A minibinder on a Kelch motif protein: what each side chain does at the interface

Let's begin with a phenylalanine. It sits on a short helix of the target, and the binder's last helix closes over it, with several side chains resting on its ring. Around it the target offers a greasy patch of strands, and at the edges a few charged residues. Our question today is which binder side chains suit that surface.

The target is a Kelch motif protein from an unclassified Flavobacterium, and the sequence here may be only one domain of it. Everything I describe, structures and outcomes alike, is computed by a prediction model; no assay has measured any of it.

The target sequence: MDIEIWETEAELFSGLERPAITYHENIIYFFEDRKMFTYDLKAKQLKEYEIDLSLKYSSMYYYDNKLYIFGGRVETAYSNIASSKVYNIDLENFKNTEPVRTKIFKKEITLAKANE
The starting binder, a minibinder of 70 residues: NNLPKYRAMSEAELERELERLLRRARRAKSAKEKQRLKDEAEEVLIAASGRPISKRAFELFLRLEAIKDQ

The predicted pose of the binder on its target:
């Protein structure tokens, strides 16, 4: 059981090299190459999303309900080109996006009792 | 909290700090100490906000969060 959970975590890391990271309101955001992860510090819940932005080694910053992603390189099988664009993700729209995977690291039995 | 200390650290130093926290959390005997070390690791990632982190640092963080408290 523990080995299977560990291997699943390794699969989540597949393709990552140096994700951009930013933090806002109890959520850590990670981005690299069409993958966005959110880690909710209260729920201890990691979610993975697919994003139509193919960029590695970027930086990411939260401002005014958007995630700004900039710098880094666009990698294809045949090229590696520095990015000069600034992209943004509107978090209002993002909250309606379905994650492709979800993982809970710690069960909050007390939280579940308090919520009802 | 340790945020000013971690914000002064390089990417390599933050990765080593996560390694140290993970080793201590694996040896810790109490749920309280394990949770304290997880909280410190969360501060490391908060301090890294706006900078990239290595795949290894991300792996170390998630392994630390997976440590059972009991």
């Amino acid at each position: 059981m523990d080995i299977e959970i560990w291997e699943t975590e390794a699969e989540l890391f597949s393709g990552l090299e140096r994700p951009a990271i930013t933090y806002h309101e109890n959520i850590i955001y990670f981005f690299e190459d069409r993958k966005m992860f959110t880690y909710d510090l209260k729920a201890k819940q990691l979610k993975e999303y697919e994003i139509d932005l193919s960029l590695k080694y970027s930086s990411m910053y939260y401002y005014d309900n958007k995630l700004y992603i900039f710098g880094g390189r666009v990698e294809t099988a045949y090229s590696n080109i520095a990015s000069s664009k600034v992209y943004n993700i509107d978090l209002e729209n993002f909250k309606n996006t379905e994650p492709v995977r979800t993982k809970i690291f710690k069960k909050e039995i007390t939280l579940a009792k308090a919520n009802e | 909290n340790n945020l000013p200390k971690y914000r002064a650290m390089s990417e390599a130093e933050l990765e080593r700090e996560l390694e140290r926290l993970l080793r201590r959390a694996r040896r810790a005997k109490s749920a309280k100490e394990k949770q304290r070390l997880k909280d410190e690791a969360e501060e490391v990632l908060i301090a890294a906000s706006g900078r990239p982190i290595s795949k290894r640092a991300f792996e170390l963080f998630l392994r630390l969060e997976a440590i059972k408290d009991q």

That phenylalanine is the target's F13. In the starting model, the binder's K55, F58, E59 and L62, all on its fourth helix, pack against it. On the third helix, the binder's L45 lies on the target's I21, I28 and F30, while the binder's E42 packs on L41 and forms a salt bridge with K44. Between these helices runs a loop, where the binder's S49 hydrogen-bonds to the target's T22 and I53 pairs backbone to backbone with P19. Each variant from here on is compared with the working design, the best binder so far.

The first variant is E42N, on the binder's third helix. With E42N in place, the binder appears to underperform the working design by a wide margin. Before the substitution, E42 packs on the target's L41 and bridges to K44. Afterwards the model can't place the complex with confidence, so there are no new contacts to trust. A likely reason is charge: asparagine is neutral and can't answer the lysine as glutamate does. The working design keeps E42.

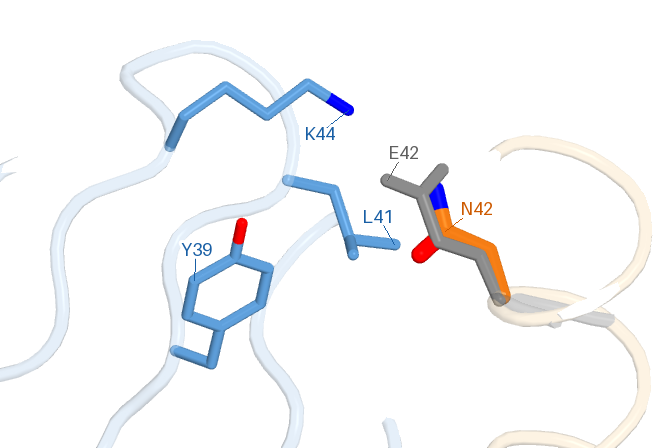
Close-up of E42N laid onto the earlier design's pose, with the old side chain in gray, the new one in orange and the target's Y39, L41 and K44 in blue. Dashes in these pictures mark polar contacts in a single prediction; only those that persist from model to model count as bonds in the text.

Next comes E65R, on the fourth helix. Note that E65R is expected to weaken the complex with the target, by a plain margin. Curiously, the arginine keeps what the glutamate had: a hydrogen bond to the target's Y39, and packing on Y39 and F105. The binder's E42 even gains a hydrogen bond to Y39, while D69 loses its salt bridge with the target's K106. The reversed charge may be what hurts, since the target's K44 is close by. E65 stays.

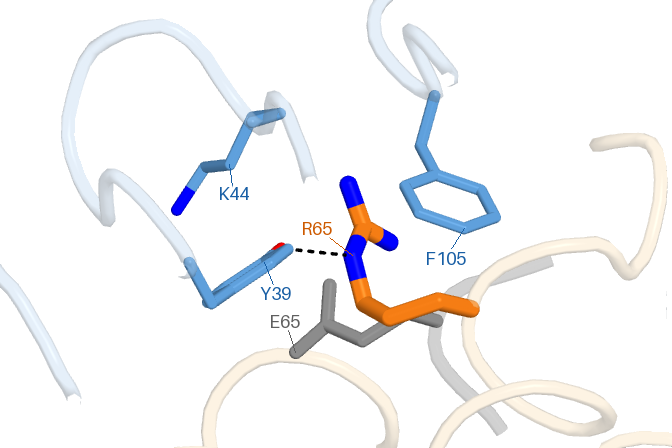
Close-up of E65R with the target's Y39, K44 and F105.

Now F58L, in the middle of the fourth helix. Due to F58L, the predicted interaction is plainly reinforced. The phenylalanine packs on the target's F13, L16, F30 and F37; the leucine keeps only F13 and F30. The binder's L45 and I53 also let go of F30. On contacts alone we'd expect the opposite result, so they don't explain it. What we can say is that leucine is still greasy, and so still suits this patch. L58 enters the working design.

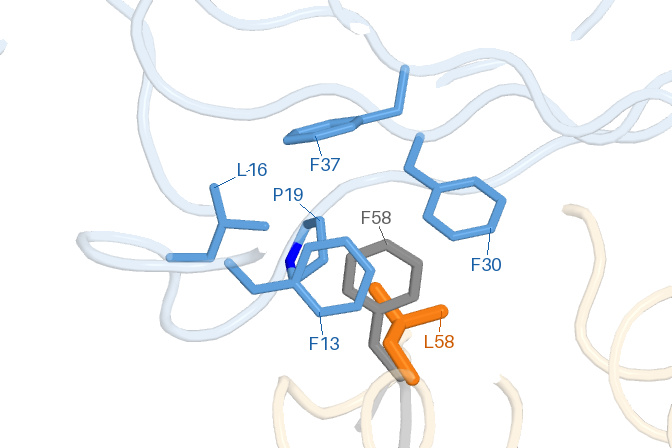
Close-up of F58L with the target's F13, L16, P19, F30 and F37.

The next variant carries two substitutions on the fourth helix, K55Q/E65K. The binder is altered by both at once, and its predicted grip on the target is thereby loosened, by a large margin. In the working design, K55 packs on the target's F13, L16 and E17 and shares a backbone hydrogen bond with E17, while E65 packs on Y39. With the pair in place, no reliable arrangement emerges. Charge may matter at both sites: glutamine gives up a positive charge beside the target's E17, and K65 brings one toward K44. The two aren't separated, so neither takes the blame alone. Both original residues remain.

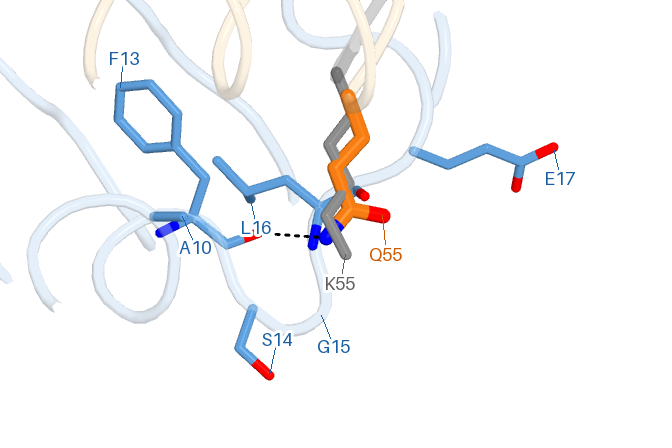
Close-up of K55Q with the target's A10, F13, S14, G15, L16 and E17.

We turn to L45K/K68E, one substitution on the third helix and one in the loop near the end of the chain. Introduced into this binder, L45K/K68E is a large predicted setback for binding. L45 packs on the target's I21 and I28, whereas K68 has no steady contact with the target. The model has little confidence in how the altered binder would sit. Lysine's charge is a poor match for two isoleucines, which makes L45K the easier suspect, but no variant here tests it alone. The working design is unchanged.

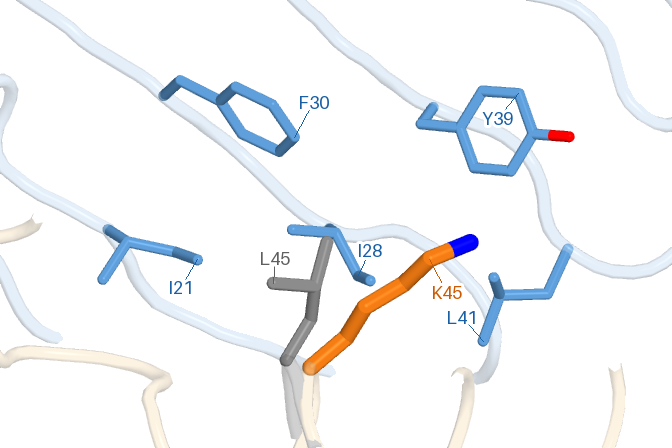
Close-up of L45K laid onto the earlier design's pose, with the target's I21, I28, F30, Y39 and L41.

Back to position 65, this time with E65D. Per the model, E65D probably impairs recognition of the target, and severely. This substitution keeps the negative charge and shortens the side chain. D65 hydrogen-bonds to the target's Y39 and takes up a salt bridge with K44, which sounds attractive until we look next door: the binder's E42 loses its own bridge to that same lysine. S49 also loses its hydrogen bond to T22, and L62 its packing on F105. The shorter acid seems to suit the site only at its neighbors' expense. E65 stays again.

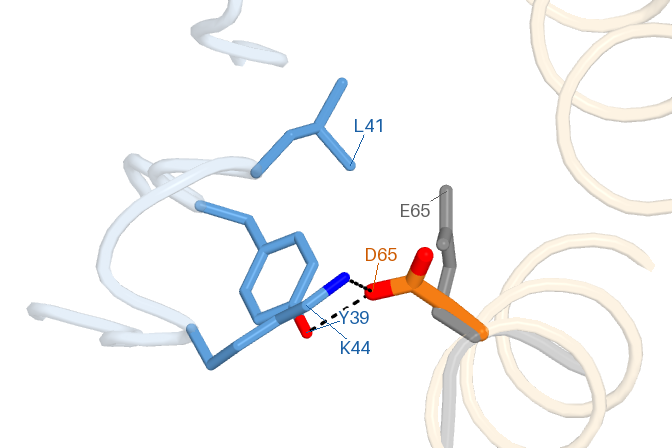
Close-up of E65D, with the old binder laid onto the new pose and the target's Y39, L41 and K44.

The following variant is E42F/A66Y, with an aromatic residue on each of the third and fourth helices. With E42F/A66Y in place, the binder appears to underperform the working design by far. F42 packs on the target's Y23, I28 and L41, but the salt bridge with K44 is gone. Y66 keeps the alanine's contact with F105 and adds I109. Meanwhile the binder's S49 loses its packing on T22 and its hydrogen bond to the backbone of Y23. Extra aromatic surface may not repay the lost charge pairing, though the result belongs to the pair. Neither substitution is kept.

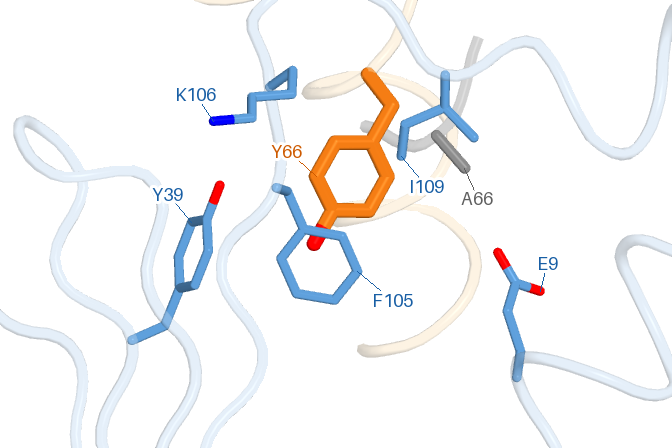
Close-up of A66Y with the target's E9, Y39, F105, K106 and I109.

Next, A48F/S54W, the first on the third helix and the second in the loop. Note that A48F/S54W is expected to weaken the complex with the target, and strongly. Yet both positions gain contact. A48 only grazes the target's I21, while F48 packs on it; S54 skims E17 and P19, while W54 packs on R18. Perhaps two such bulky rings crowd a close-fitting surface, but the contacts don't show that, and we can't say which ring matters more. A48 and S54 remain.

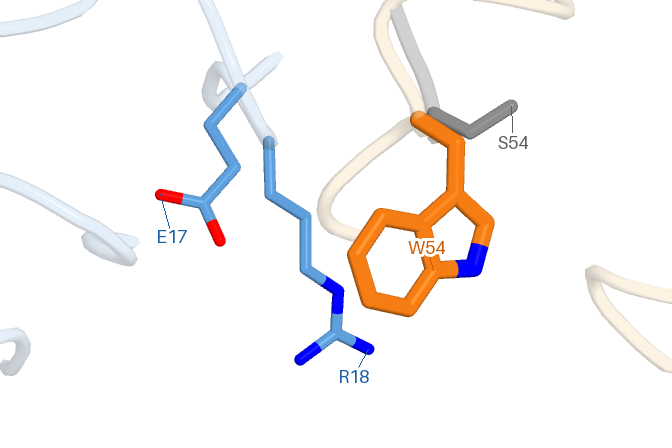
Close-up of S54W with the target's E17 and R18.

Now P52S/L58F, which changes a loop residue and puts phenylalanine back at position 58. Due to P52S/L58F, the predicted interaction is reinforced, again by a plain margin. S52 packs on the target's R18 just as P52 does. F58 recovers L16 and F37 alongside F13 and F30, and the binder's L45 regains F30. The larger ring may fill the greasy patch better, but leucine gave a gain here earlier, so the credit stays with the pair. S52 and F58 are both carried forward.

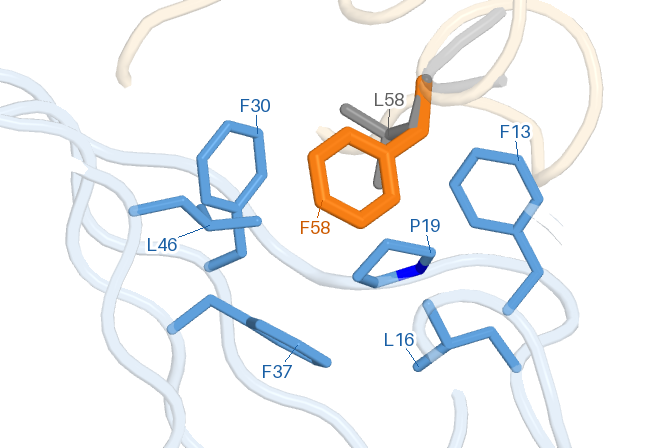
Close-up of L58F with the target's F13, L16, P19, F30, F37 and L46.

The loop's isoleucine is next, with I53D. The binder is altered by I53D, and its predicted grip on the target is thereby loosened, very markedly. I53 shares a backbone hydrogen bond with the target's P19 and packs on I21 and F30. With aspartate there, the prediction offers no dependable picture of the interface. A charged side chain facing isoleucine and phenylalanine is a likely cause. I53 stays.

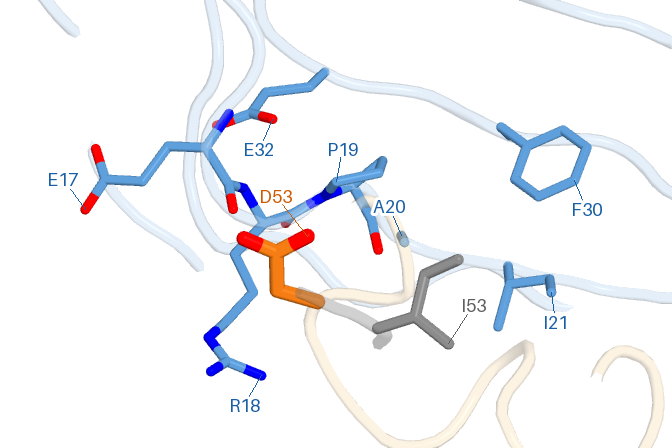
Close-up of I53D laid onto the earlier design's pose, with the target's E17, R18, P19, A20, I21, F30 and E32.

Then D69S, near the end of the chain. Introduced into this binder, D69S is a plain setback for binding, as predicted. In the working design D69 has no steady contact with the target, and S69 merely brushes E108. The contacts therefore don't explain the loss. The target does carry lysines nearby, so losing a negative charge could play a part, but that's a tentative reading. D69 is retained.

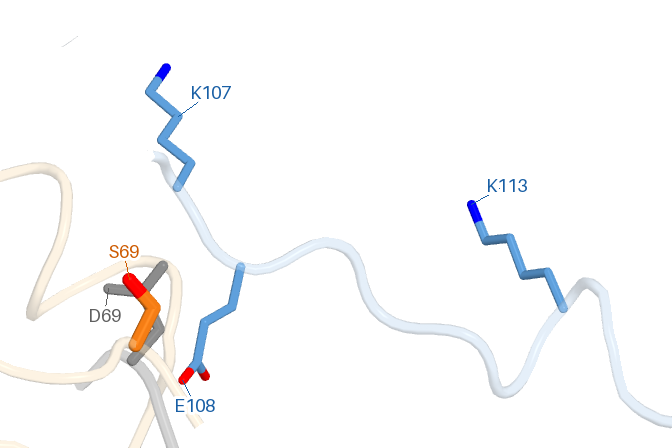
Close-up of D69S with the target's K107, E108 and K113.

The next variant is L45W/A66N, on the third and fourth helices. Per the model, L45W/A66N probably impairs recognition of the target, and by a large margin. L45 packs on the target's I21, I28 and F30, and A66 on I5 and F105. Once both are changed, the model no longer commits to a binding arrangement. Tryptophan may be too large for the leucine's place, and asparagine is more polar than alanine against F105; the pair leaves the two unresolved. L45 and A66 stay.

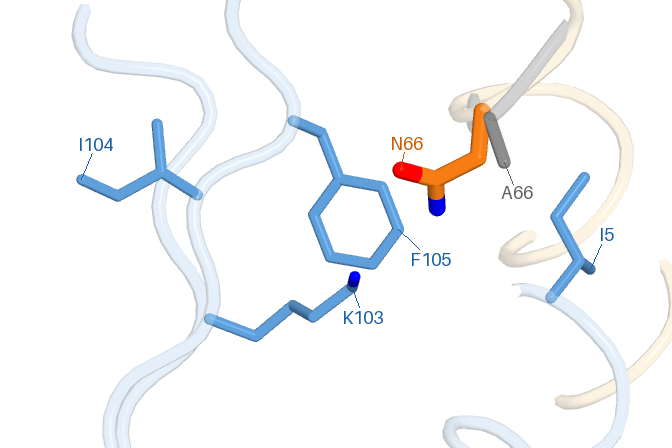
Close-up of A66N laid onto the earlier design's pose, with the target's I5, K103, I104 and F105.

Position 53 returns, now as I53L. With I53L in place, the binder appears to underperform the working design, by a plain margin. This is a gentle substitution, greasy for greasy, of the same size. Still, L53 only skims the target's E17, R18 and P19, losing the backbone hydrogen bond with P19 and the packing on I21 and F30. The binder's F58 shifts too, giving up L16 and F37 for P19 and I21. Side-chain shape, and not just greasiness, seems to count here. I53 remains.

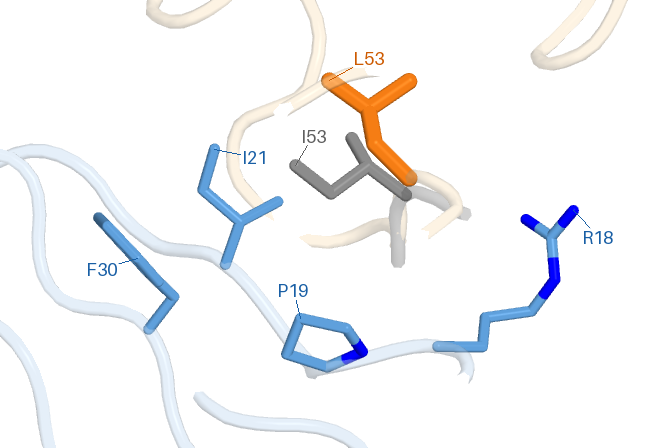
Close-up of I53L with the target's R18, P19, I21 and F30.

Position 42 comes up again, with E42M. Note that E42M is expected to weaken the complex with the target, and strongly. Methionine is about as long as glutamate but has no charge. E42 packs on the target's L41 and bridges to K44; for M42, the model gives no trustworthy placement. Since length is roughly preserved, the missing charge is the likely trouble. E42 holds its place.

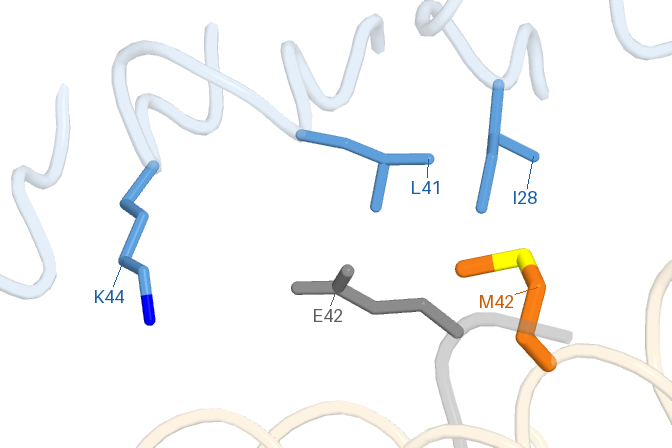
Close-up of E42M with the target's I28, L41 and K44.

Next is S49F/F61W, a loop residue together with one on the fourth helix. Due to S49F/F61W, the predicted interaction is badly undermined. S49 packs on and hydrogen-bonds to the target's T22, and its side chain also bonds to the backbone of Y23. F61 packs on Y39. With both changed, the interface can't be modelled with confidence. Phenylalanine can't make the serine's side-chain hydrogen bonds, a plausible reason, though F61W may contribute. Both residues stay as they were.

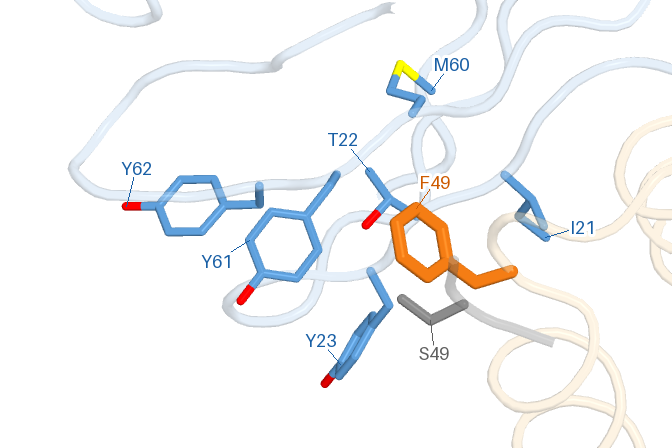
Close-up of S49F laid onto the earlier design's pose, with the target's I21, T22, Y23, M60, Y61 and Y62.

And here is L62V/Q70N, on the fourth helix and at the very end of the chain. The binder is altered by L62V/Q70N, and its predicted grip on the target is thereby tightened, by a plain margin. L62 packs on the target's F13, L46 and F105; the smaller V62 keeps F13 and F105 but drops L46. The binder's A66 also loses I5. Position 70 has no steady contact before or after. The contacts don't explain the gain, and the two substitutions aren't tested apart. Both enter the working design.

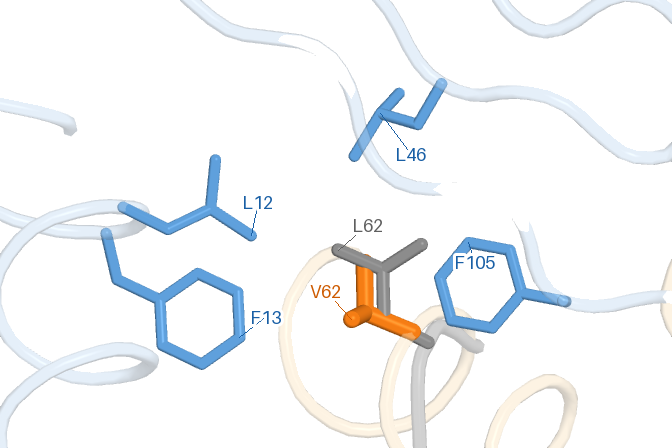
Close-up of L62V with the target's L12, F13, L46 and F105.

That last variant is the overall best. It differs from the starting binder by P52S, L62V and Q70N, with phenylalanine at position 58 as at the outset, and it is predicted to bind far better than the start. In its model, S52 both packs on and hydrogen-bonds to the target's R18.

The final binder sequence: NNLPKYRAMSEAELERELERLLRRARRAKSAKEKQRLKDEAEEVLIAASGRSISKRAFELFVRLEAIKDN

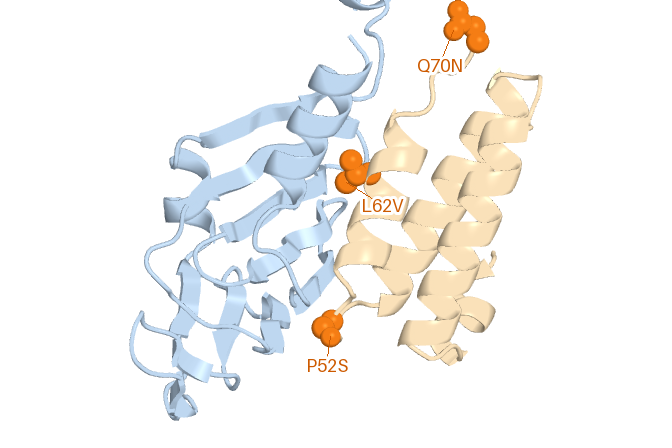
The whole final complex, with the target in pale blue, the binder in pale orange and the side chains that differ from the start as orange spheres.

So what does this target want from a binder? The predictions favor a glutamate at position 42, facing the target's K44. Neutral asparagine and methionine each fail there alone, and phenylalanine fails in a pair. They favor glutamate at 65 as well, beside Y39: arginine and the shorter aspartate both lose ground alone, and lysine does so in company.

For the greasy center, they favor isoleucine at 53, where even leucine costs something and aspartate costs far more. Leucine at 45 looks right against I21, I28 and F30, though its replacements, lysine and tryptophan, were only tried alongside other changes. Over F13, position 58 accepts either phenylalanine or leucine, and position 62 accepts valine, with that gain shared with Q70N.

In the loop, a small polar serine at 49 suits T22 and Y23, and serine at 52 is compatible with R18, but both lessons rest on paired substitutions. Lysine at 55, near E17, carries the same doubt. Aspartate at 69 is favored over serine, for reasons the contacts leave open.

What to avoid, then: removing the acid that faces K44, putting positive charge at 65, and placing charge against the greasy strands. Be wary, too, of adding large aromatics at 48, 54 or 66 just to gain contact. In these predictions, more contact is not reliably a better binder.